# Mutating a minibinder against an FCD domain-containing protein

The target is an FCD domain-containing protein from Alphaproteobacteria.

Target sequence: MLEAEGVLTTHPRSGIQFVRPGLELTHAIYQFRSIIERAAVRVFAETADESLLETLTTRHTALIARIEAHGVTPDDLTEVDAVEQLIHASVTGIMQNPLIDISYRRMMIYLRLLRLDRKFTAPIILRTLREHMEILNACTRRDADAAEAALQAHLHAAIQRNIGFM

Starting binder: SLYERMKNMSYAEQVLFLIDYVLGELEFSDDKEETLRKMRKEFEEEAKNPDIPEEIRRFLLKLIKFIDREGIELKERQ

The predicted pose of the binder on its target:
């Protein structure tokens, strides 16, 4: 009966009995992000205001320098969250598309909920910030191909970090 | 109950339904602090419902944490 409805579509074996619907949703979200953000970052690389790129770059480099010098403080964690939200909202926002904005608001809330109880170490945070810098450097050069490639690499690394912590 | 409204949905749909519920309540709220408190109580009651799947119960507990965080941010902005 349950098997006919697709709740249990395979034999109970180790690994299968622990299908986690949250993992499936996380994969779906990262696929959606890859589709939208790769296109958006190309437009962002070509059209973003130089002042916005400078602000993003300065906030990231200052944060990297502080964490390398002193480790991660609670104030640094607040700034990490703020720059994470800002870079992705700036990239998707370049499209000026309210359907993209609404979809991203929902997905970012879900991803924030996944991260509520996680402890982020300095190496993980620094790796993430440096991935952002590769994107920002490409955007500053106005190199859309490089920006897209850097963003794709970042999303691949980011999902691996999320799965590893699940 | 919130679960009865979503019990025939997939997990992904249930998660998105709950997120949309929170966003909708806040968007149309005249008193965000009271709205957050009301939703928090509602989610606490749903988490005690013996019929909900464990994954949804865990997600509701995460939503409660999220609401507590948002309430702090709202008070600091005022």
């Amino acid at each position: 009966m349950l098997e006919a409805e697709g709740v249990l579509t395979t034999h109970p074996r180790s690994g299968i009995q622990f299908v986690r619907p949250g993992l499936e949703l996380t994969h779906a979200i990262y696929q959606f992000r890859s589709i939208i953000e790769r296109a958006a970052v190309r437009v962002f690389a070509e059209t973003a205001d130089e002042s916005l790129l400078e602000t993003l770059t300065t906030r990231h480099t200052a944060l990297i320098a502080r964490i390398e010098a002193h480790g991660v403080t609670p104030d640094d964690l607040t700034e990490v969250d703020a720059v994470e939200q800002l870079i992705h909202a700036s990239v998707t926002g370049i499209m000026q598309n309210p359907l993209i904005d609404i979809s991203y608001r929902r997905m970012m809330i879900y991803l924030r909920l996944l991260r509520l109880d996680r402890k982020f170490t300095a190496p993980i945070i620094l790796r993430t910030l440096r991935e952002h810098m590769e994107i920002l450097n490409a955007c500053t050069r106005r190199d859309a191909d490089a920006a897209e490639a850097a963003l794709q690499a970042h999303l691949h690394a980011a999902i691996q970090r999320n799965i590893g912590f699940m | 109950s919130l679960y009865e409204r979503m019990k025939n949905m997939s997990y992904a749909e249930q998660v998105l339904f709950l997120i949309d519920y929170v966003l909708g309540e806040l968007e149309f709220s005249d008193d965000k602090e009271e709205t957050l408190r009301k939703m928090r109580k509602e989610f606490e009651e749903e988490a005690k419902n013996p019929d909900i799947p464990e994954e949804i119960r865990r997600f509701l507990l995460k939503l409660i944490k999220f609401i507590d965080r948002e309430g702090i941010e709202l008070k600091e902005r005022q």

All structures and binding effects described here come from computation rather than experiment.

1. The I19T/G24D/K62R mutations are predicted to compromise affinity severely. In the starting binder, Ile19 on helix 2 rests against target Arg106, Ile109 and Tyr110, while Lys62 on helix 4 lies against target Leu113 and pairs with Asp117. Gly24 makes no lasting contact. The variant cannot be placed reliably on the target. A small, polar threonine may suit the hydrophobic site at 19 poorly, but the effects are not separable.

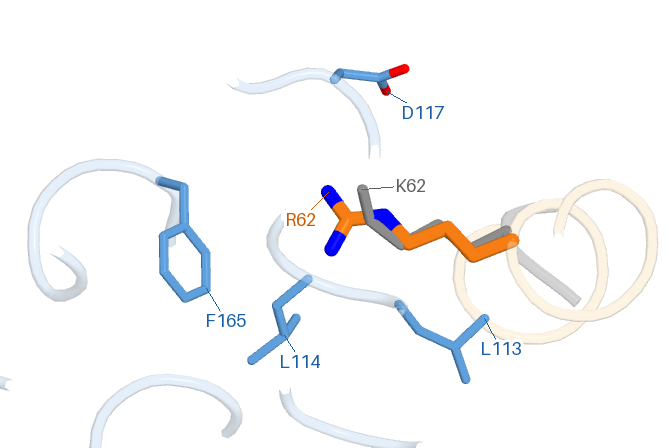
K62R near target Leu113, Leu114, Asp117 and Phe165, with the old side chain gray, the new one orange and target residues blue. Dashes in these pictures mark polar contacts in a single prediction; the description keeps to bonds found in a majority of the models.

2. Modeling suggests that E70R/E73Q, relative to the starting design, greatly loosens binding. Both glutamates, on binder helix 4, graze target Arg112, and without them no dependable pose emerges. Exchanging their negative charges for a positive and a neutral side chain plausibly makes that arginine an unwelcome neighbor.

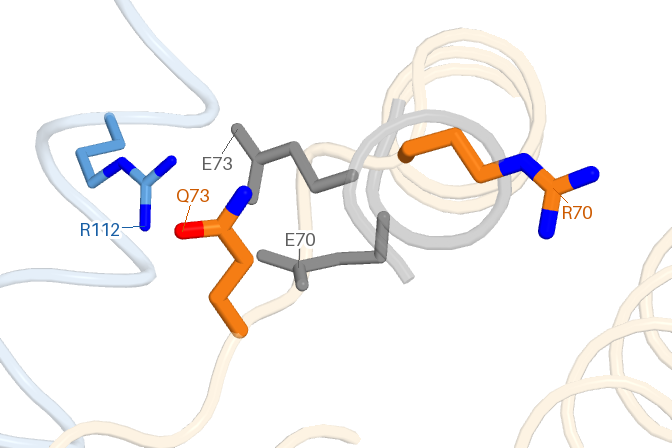
E70R and E73Q beside target Arg112, with the variant overlaid on the earlier design's pose.

3. Swapping in G24D/E27D/K62R is expected to give a stronger binder. Binder Asp27 forms a salt bridge with target Arg105 that the longer glutamate did not. Arg62 keeps the bridge to target Asp117 and trades packing on Leu113 for a hydrogen bond to its backbone, something a guanidinium group with several donors does well. Asp24 stays clear of the target. This variant becomes the current lead, and since it shares two mutations with round 1, suspicion there falls on I19T.

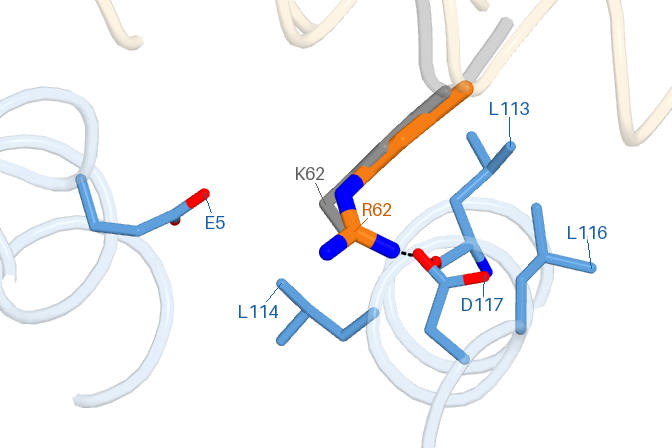
K62R among target Glu5, Leu113, Leu114, Leu116 and Asp117.

4. F59Y/F66L makes predicted binding weaker than in the current lead. Both phenylalanines, on binder helix 4, cover target Leu113, with Phe59 also reaching Tyr110 and Phe66 reaching Ile109. Their replacements retain only Leu113. Binder Arg62 gains contact with target Leu116, and Arg77 hydrogen-bonds to target Gln85 while nearing the like-charged Arg112, but these changes apparently cannot repay the lost hydrophobic packing.

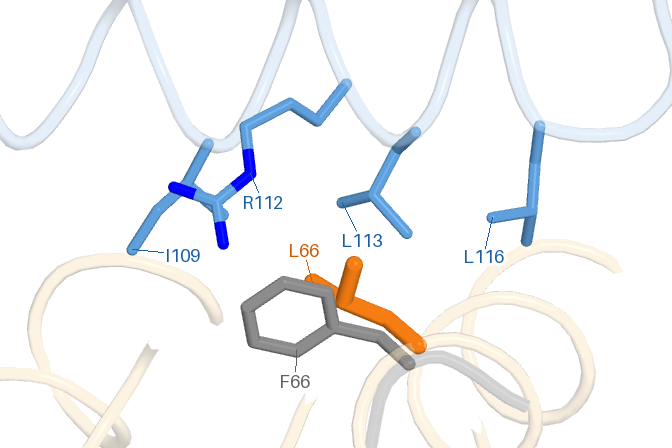
F66L with target Ile109, Arg112, Leu113 and Leu116.

5. The binder is altered by E54V/R62F, and its modeled grip is thereby loosened sharply. Position 54 is out of contact either way. Phe62 lies against target Leu113 and Asp117 but can supply neither the backbone hydrogen bond nor the salt bridge, which probably explains much of the loss. Binder Arg69 also gives up its packing on target Leu116 and approaches the positive Arg112.

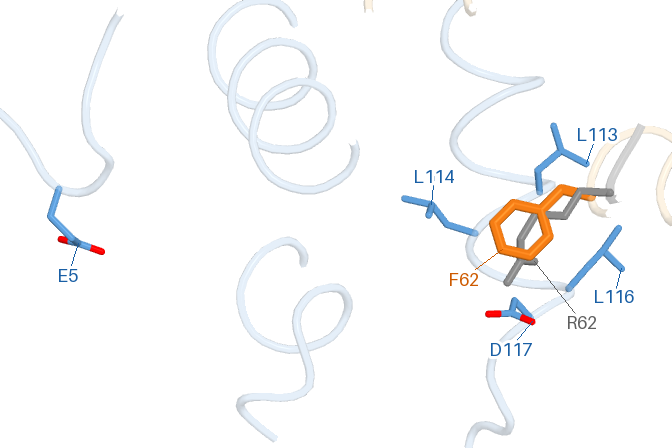
R62F near target Leu113, Leu114, Leu116 and Asp117.

6. The L63E/E73F mutations are predicted to cut affinity steeply. In the current lead, binder Leu63 sits on target Leu113 and Glu73 forms a salt bridge with target Arg112. The variant, which has no reliable pose, puts a charge in the hydrophobic position and a hydrophobic ring in the charged one. Either mismatch could be responsible.

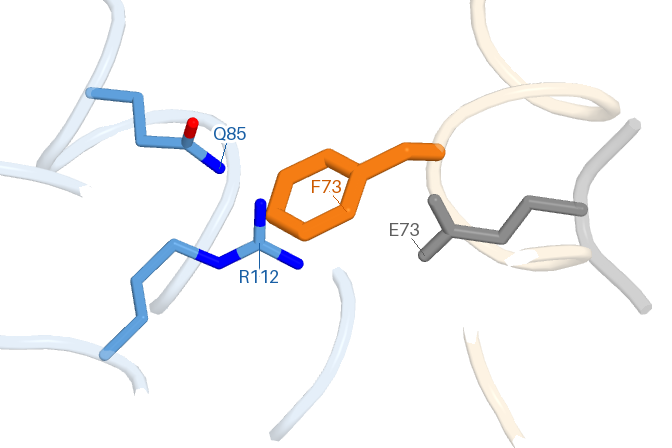
E73F near target Gln85 and Arg112, with the variant overlaid on the earlier design's pose.

7. The modeled complex suggests that I19A/S29T/R62K binds far more loosely than the current lead. Binder Ile19 spans target Arg106, Ile109, Tyr110 and Leu113, whereas alanine reaches only Ile109. Lys62 merely brushes the region around target Asp117, lacking arginine's polar bonds. Position 29, in a loop, makes no stable contact in either form.

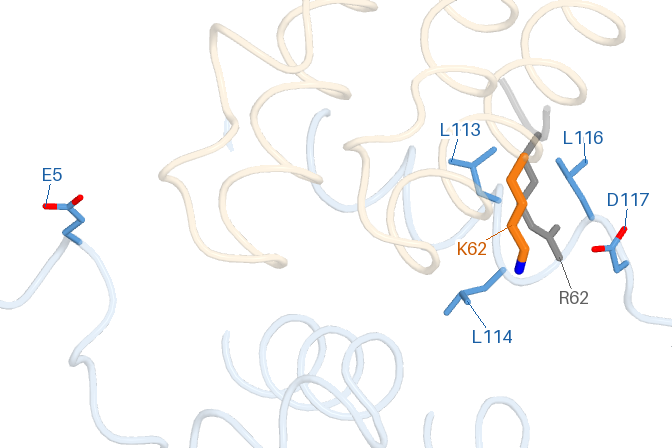
R62K beside target Leu113, Leu114, Leu116 and Asp117.

8. Swapping in V15G/R58E/R62Y is expected to leave a much weaker binder, and its placement on the target is uncertain. Glycine removes the helix 2 side chain that meets target Leu25 and Tyr110, and it tends to destabilize helices. Tyr62 lacks the charge to pair with target Asp117. Binder Arg58 only skims target Glu3, though a glutamate there might be repelled.

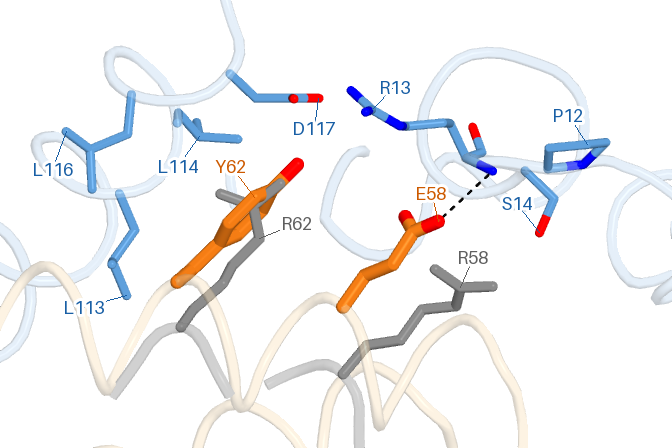
R58E and R62Y with target Pro12, Arg13, Ser14, Leu113 and Asp117.

9. I19F/R69W makes computed binding much weaker, with no trustworthy pose. A rigid ring may be too bulky for the site that binder Ile19 fills among target Arg106, Ile109, Tyr110 and Leu113. Tryptophan, meanwhile, replaces the flexible Arg69, which lies along target Leu116 and hydrogen-bonds to its backbone.

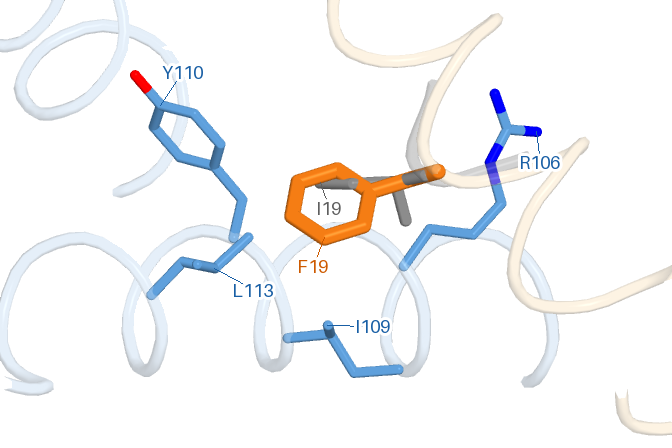
I19F among target Arg106, Ile109, Tyr110 and Leu113.

10. The binder receives L23N/R62W, and its predicted grip slackens greatly. Binder Leu23 leans on target Arg105 and Arg106, whose long aliphatic stems should suit leucine better than a short, polar asparagine. Tryptophan at 62 cannot form a salt bridge with target Asp117. Both explanations are tentative because the model finds no convincing pose.

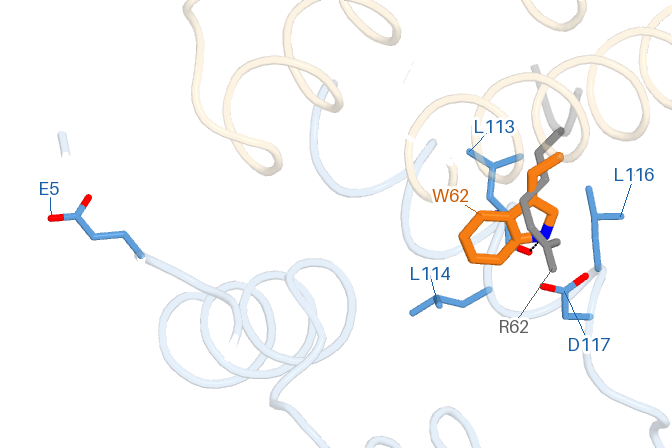
R62W near target Leu113, Leu114, Leu116 and Asp117.

11. The A12G/D27E/F66Y mutations compromise predicted affinity. Binder Tyr66 keeps the phenylalanine's contacts with target Ile109 and Leu113, also meets Leu116, and packs against and hydrogen-bonds to Arg112. Glu27, however, forfeits the salt bridge to target Arg105, consistent with round 3. Position 12 hardly touches target Leu25 either way, though glycine may weaken helix 2. These costs could conceal any benefit from the tyrosine.

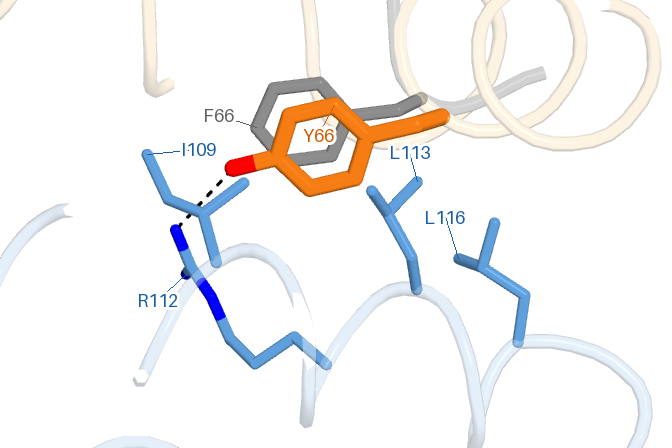
F66Y against target Ile109, Arg112, Leu113 and Leu116.

12. Modeling indicates that Y11F/R62K/K65A loosens binding relative to the current lead. Binder Phe11 preserves the tyrosine's contacts with target Pro21 and Gly22, so the likelier cause lies on helix 4. There Arg62 and Lys65 both pair with target Asp117, but neither replacement does. The hydrogen bond to target Leu113 also disappears, and Ala65 scarcely reaches target Leu116, on which the lysine rested.

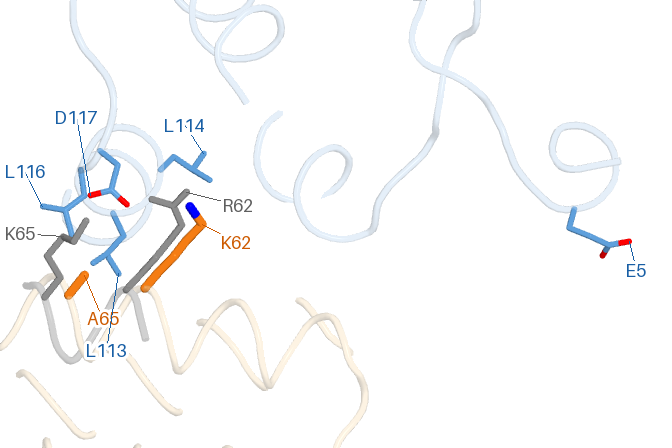
R62K and K65A around target Leu113, Leu116 and Asp117.

13. Swapping in I19A/R62K is expected to yield a far weaker binder. Ala19 touches target Arg106 and Ile109 but loses Tyr110 and Leu113, while Lys62 rests on target Leu113 without arginine's polar bonds. This is round 7 without S29T, so the loop mutation is not needed for a large loss.

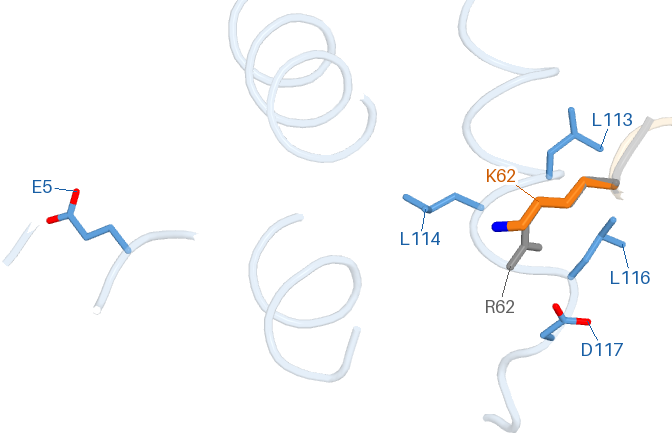
R62K with target Leu113, Leu114, Leu116 and Asp117.

14. I19L/L23K/K65M makes predicted binding far weaker. Leu19 only grazes the target residues that isoleucine packs against, hinting that shape matters as well as hydrophobicity. Lys23 brings a positive charge close to target Arg105, and Met65 still meets target Leu116 and Asp117 but without a salt bridge. Elsewhere, binder Asp27 loses its bridge to Arg105, and Leu63 comes away from target Leu113.

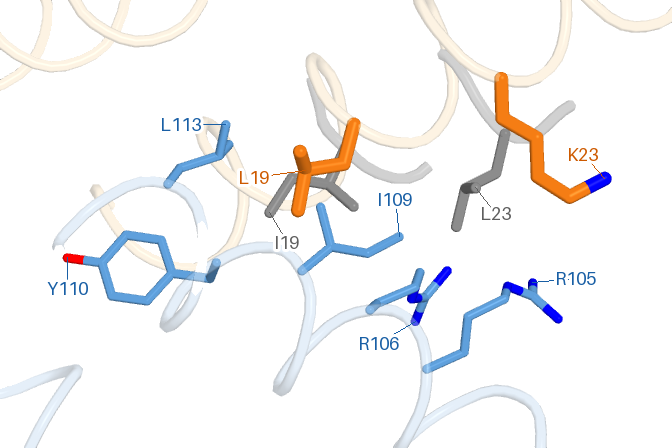
I19L and L23K facing target Arg105, Arg106, Ile109, Tyr110 and Leu113.

15. The binder is altered by A12L/E54W/R62K, and its computed grip becomes much looser. Leu12 settles on target Leu25, which alanine hardly reached, and Trp54 makes no lasting contact. Lys62 retains the bridge to target Asp117 but not the hydrogen bond to Leu113, and binder Arg69 no longer packs on target Leu116. These modest contact changes do not fully explain so large a loss.

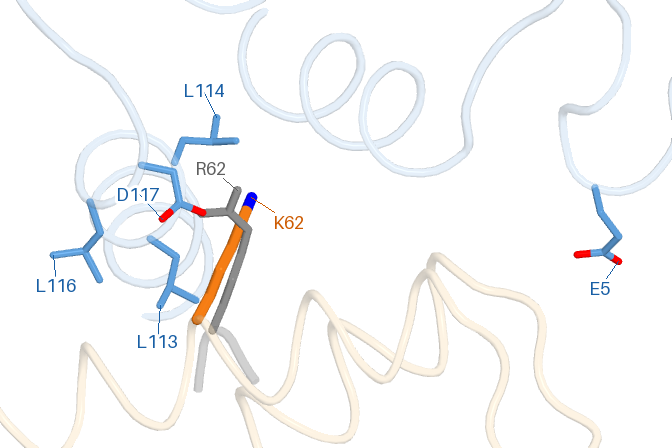
R62K alongside target Leu113, Leu114, Leu116 and Asp117.

16. The Y11F/I19T/K65A mutations are predicted to reduce affinity. Phe11 again holds target Pro21 and Gly22, but Thr19 keeps only Tyr110 and Leu113, and Ala65 releases Leu116 and Asp117. The binder shifts: its Val15 moves from target Tyr110 to Leu114, and its Leu16 gains target Leu25 and Tyr110. This repacking may be why the loss is milder than with Thr19 in round 1.

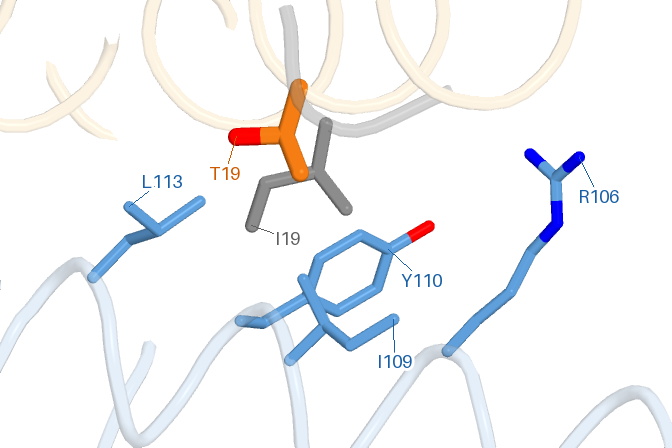
I19T among target Arg106, Ile109, Tyr110 and Leu113.

17. Modeling suggests that D20Y/R62Y/K65Y binds much more loosely than the current lead, and no credible pose results. Binder Asp20 pairs with target Arg106, and binder Arg62 and Lys65 with target Asp117. Neutral tyrosines can replace none of these salt bridges, and their bulk may add to the difficulty.

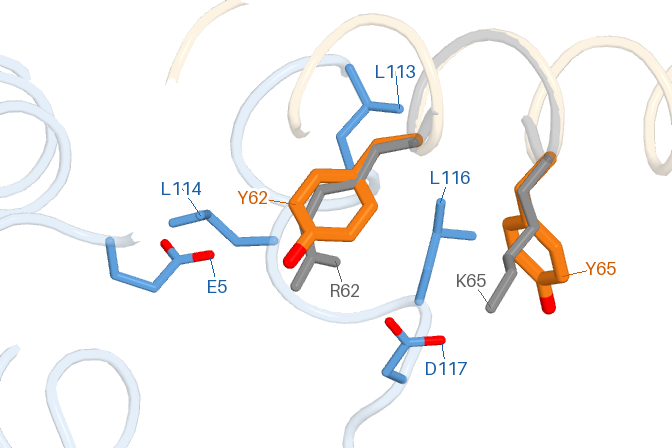
R62Y and K65Y near target Leu113, Leu116 and Asp117, with the variant overlaid on the earlier design's pose.

18. Swapping in V15Y/M39L is expected to give a stronger binder. Tyr15 keeps valine's contacts with target Leu25 and Tyr110 and extends to Pro21, whose ring is a good partner for an aromatic side chain. Binder Leu16 also gains target Leu25, while Asp20 loses its packing on target Arg106 but keeps the salt bridge. The wider hydrophobic contact is the likely benefit, although Leu39, on helix 3 and not touching the target, could help indirectly. Both mutations are carried forward.

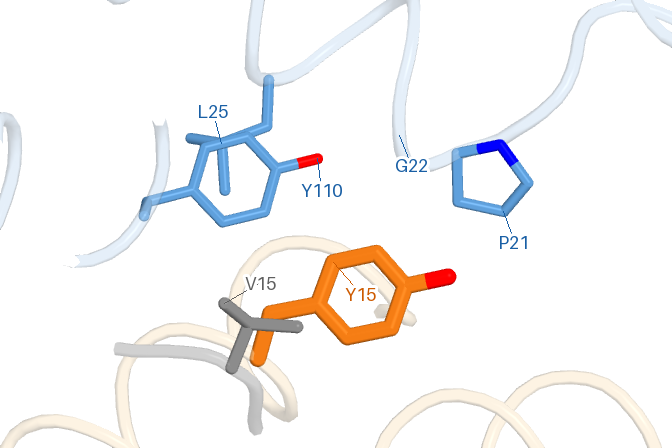
V15Y against target Pro21, Gly22, Leu25 and Tyr110.

The best design overall carries V15Y/G24D/E27D/M39L/K62R. It is predicted to bind better than the starting design, and its interface is modeled with confidence.

Final binder: SLYERMKNMSYAEQYLFLIDYVLDELDFSDDKEETLRKLRKEFEEEAKNPDIPEEIRRFLLRLIKFIDREGIELKERQ

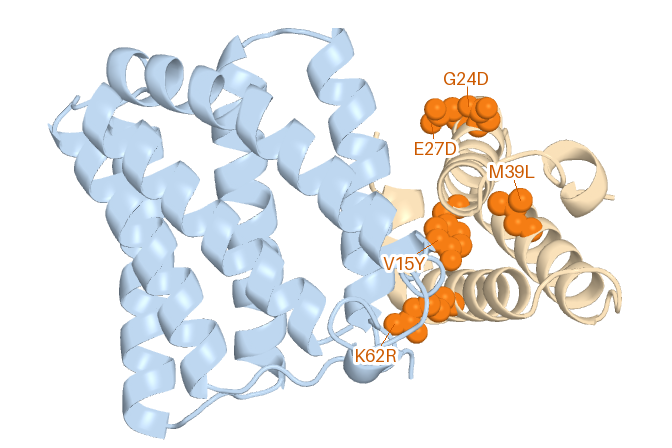
The final complex, with the target pale blue, the binder pale orange and side chains that differ from the start shown as orange spheres.

For this target, the predictions favor a hydrophobic center bordered by complementary charges, presented by binder helices 2 and 4. Isoleucine at binder position 19 fits among target Arg106, Ile109, Tyr110 and Leu113, and every variant replacing it fares worse. Binder Phe59, Leu63 and Phe66 cover target Leu113, aromatic side chains at 11 and 15 meet target Pro21, and leucines at 16 and 23 lie along the target's arginine stems.

At the border, the models favor aspartates at binder positions 20 and 27 for target Arg106 and Arg105, and glutamates at 70 and 73 for target Arg112. Target Asp117 is best served by binder Arg62 and Lys65, with Arg62 and Arg69 also bonding to the backbone of target Leu113 and Leu116.

The predictions argue against shrinking or charging the hydrophobic center, placing aromatics at 62, and adding positive charge opposite the target's arginines. Because every round combines mutations, these preferences for individual positions remain inferences.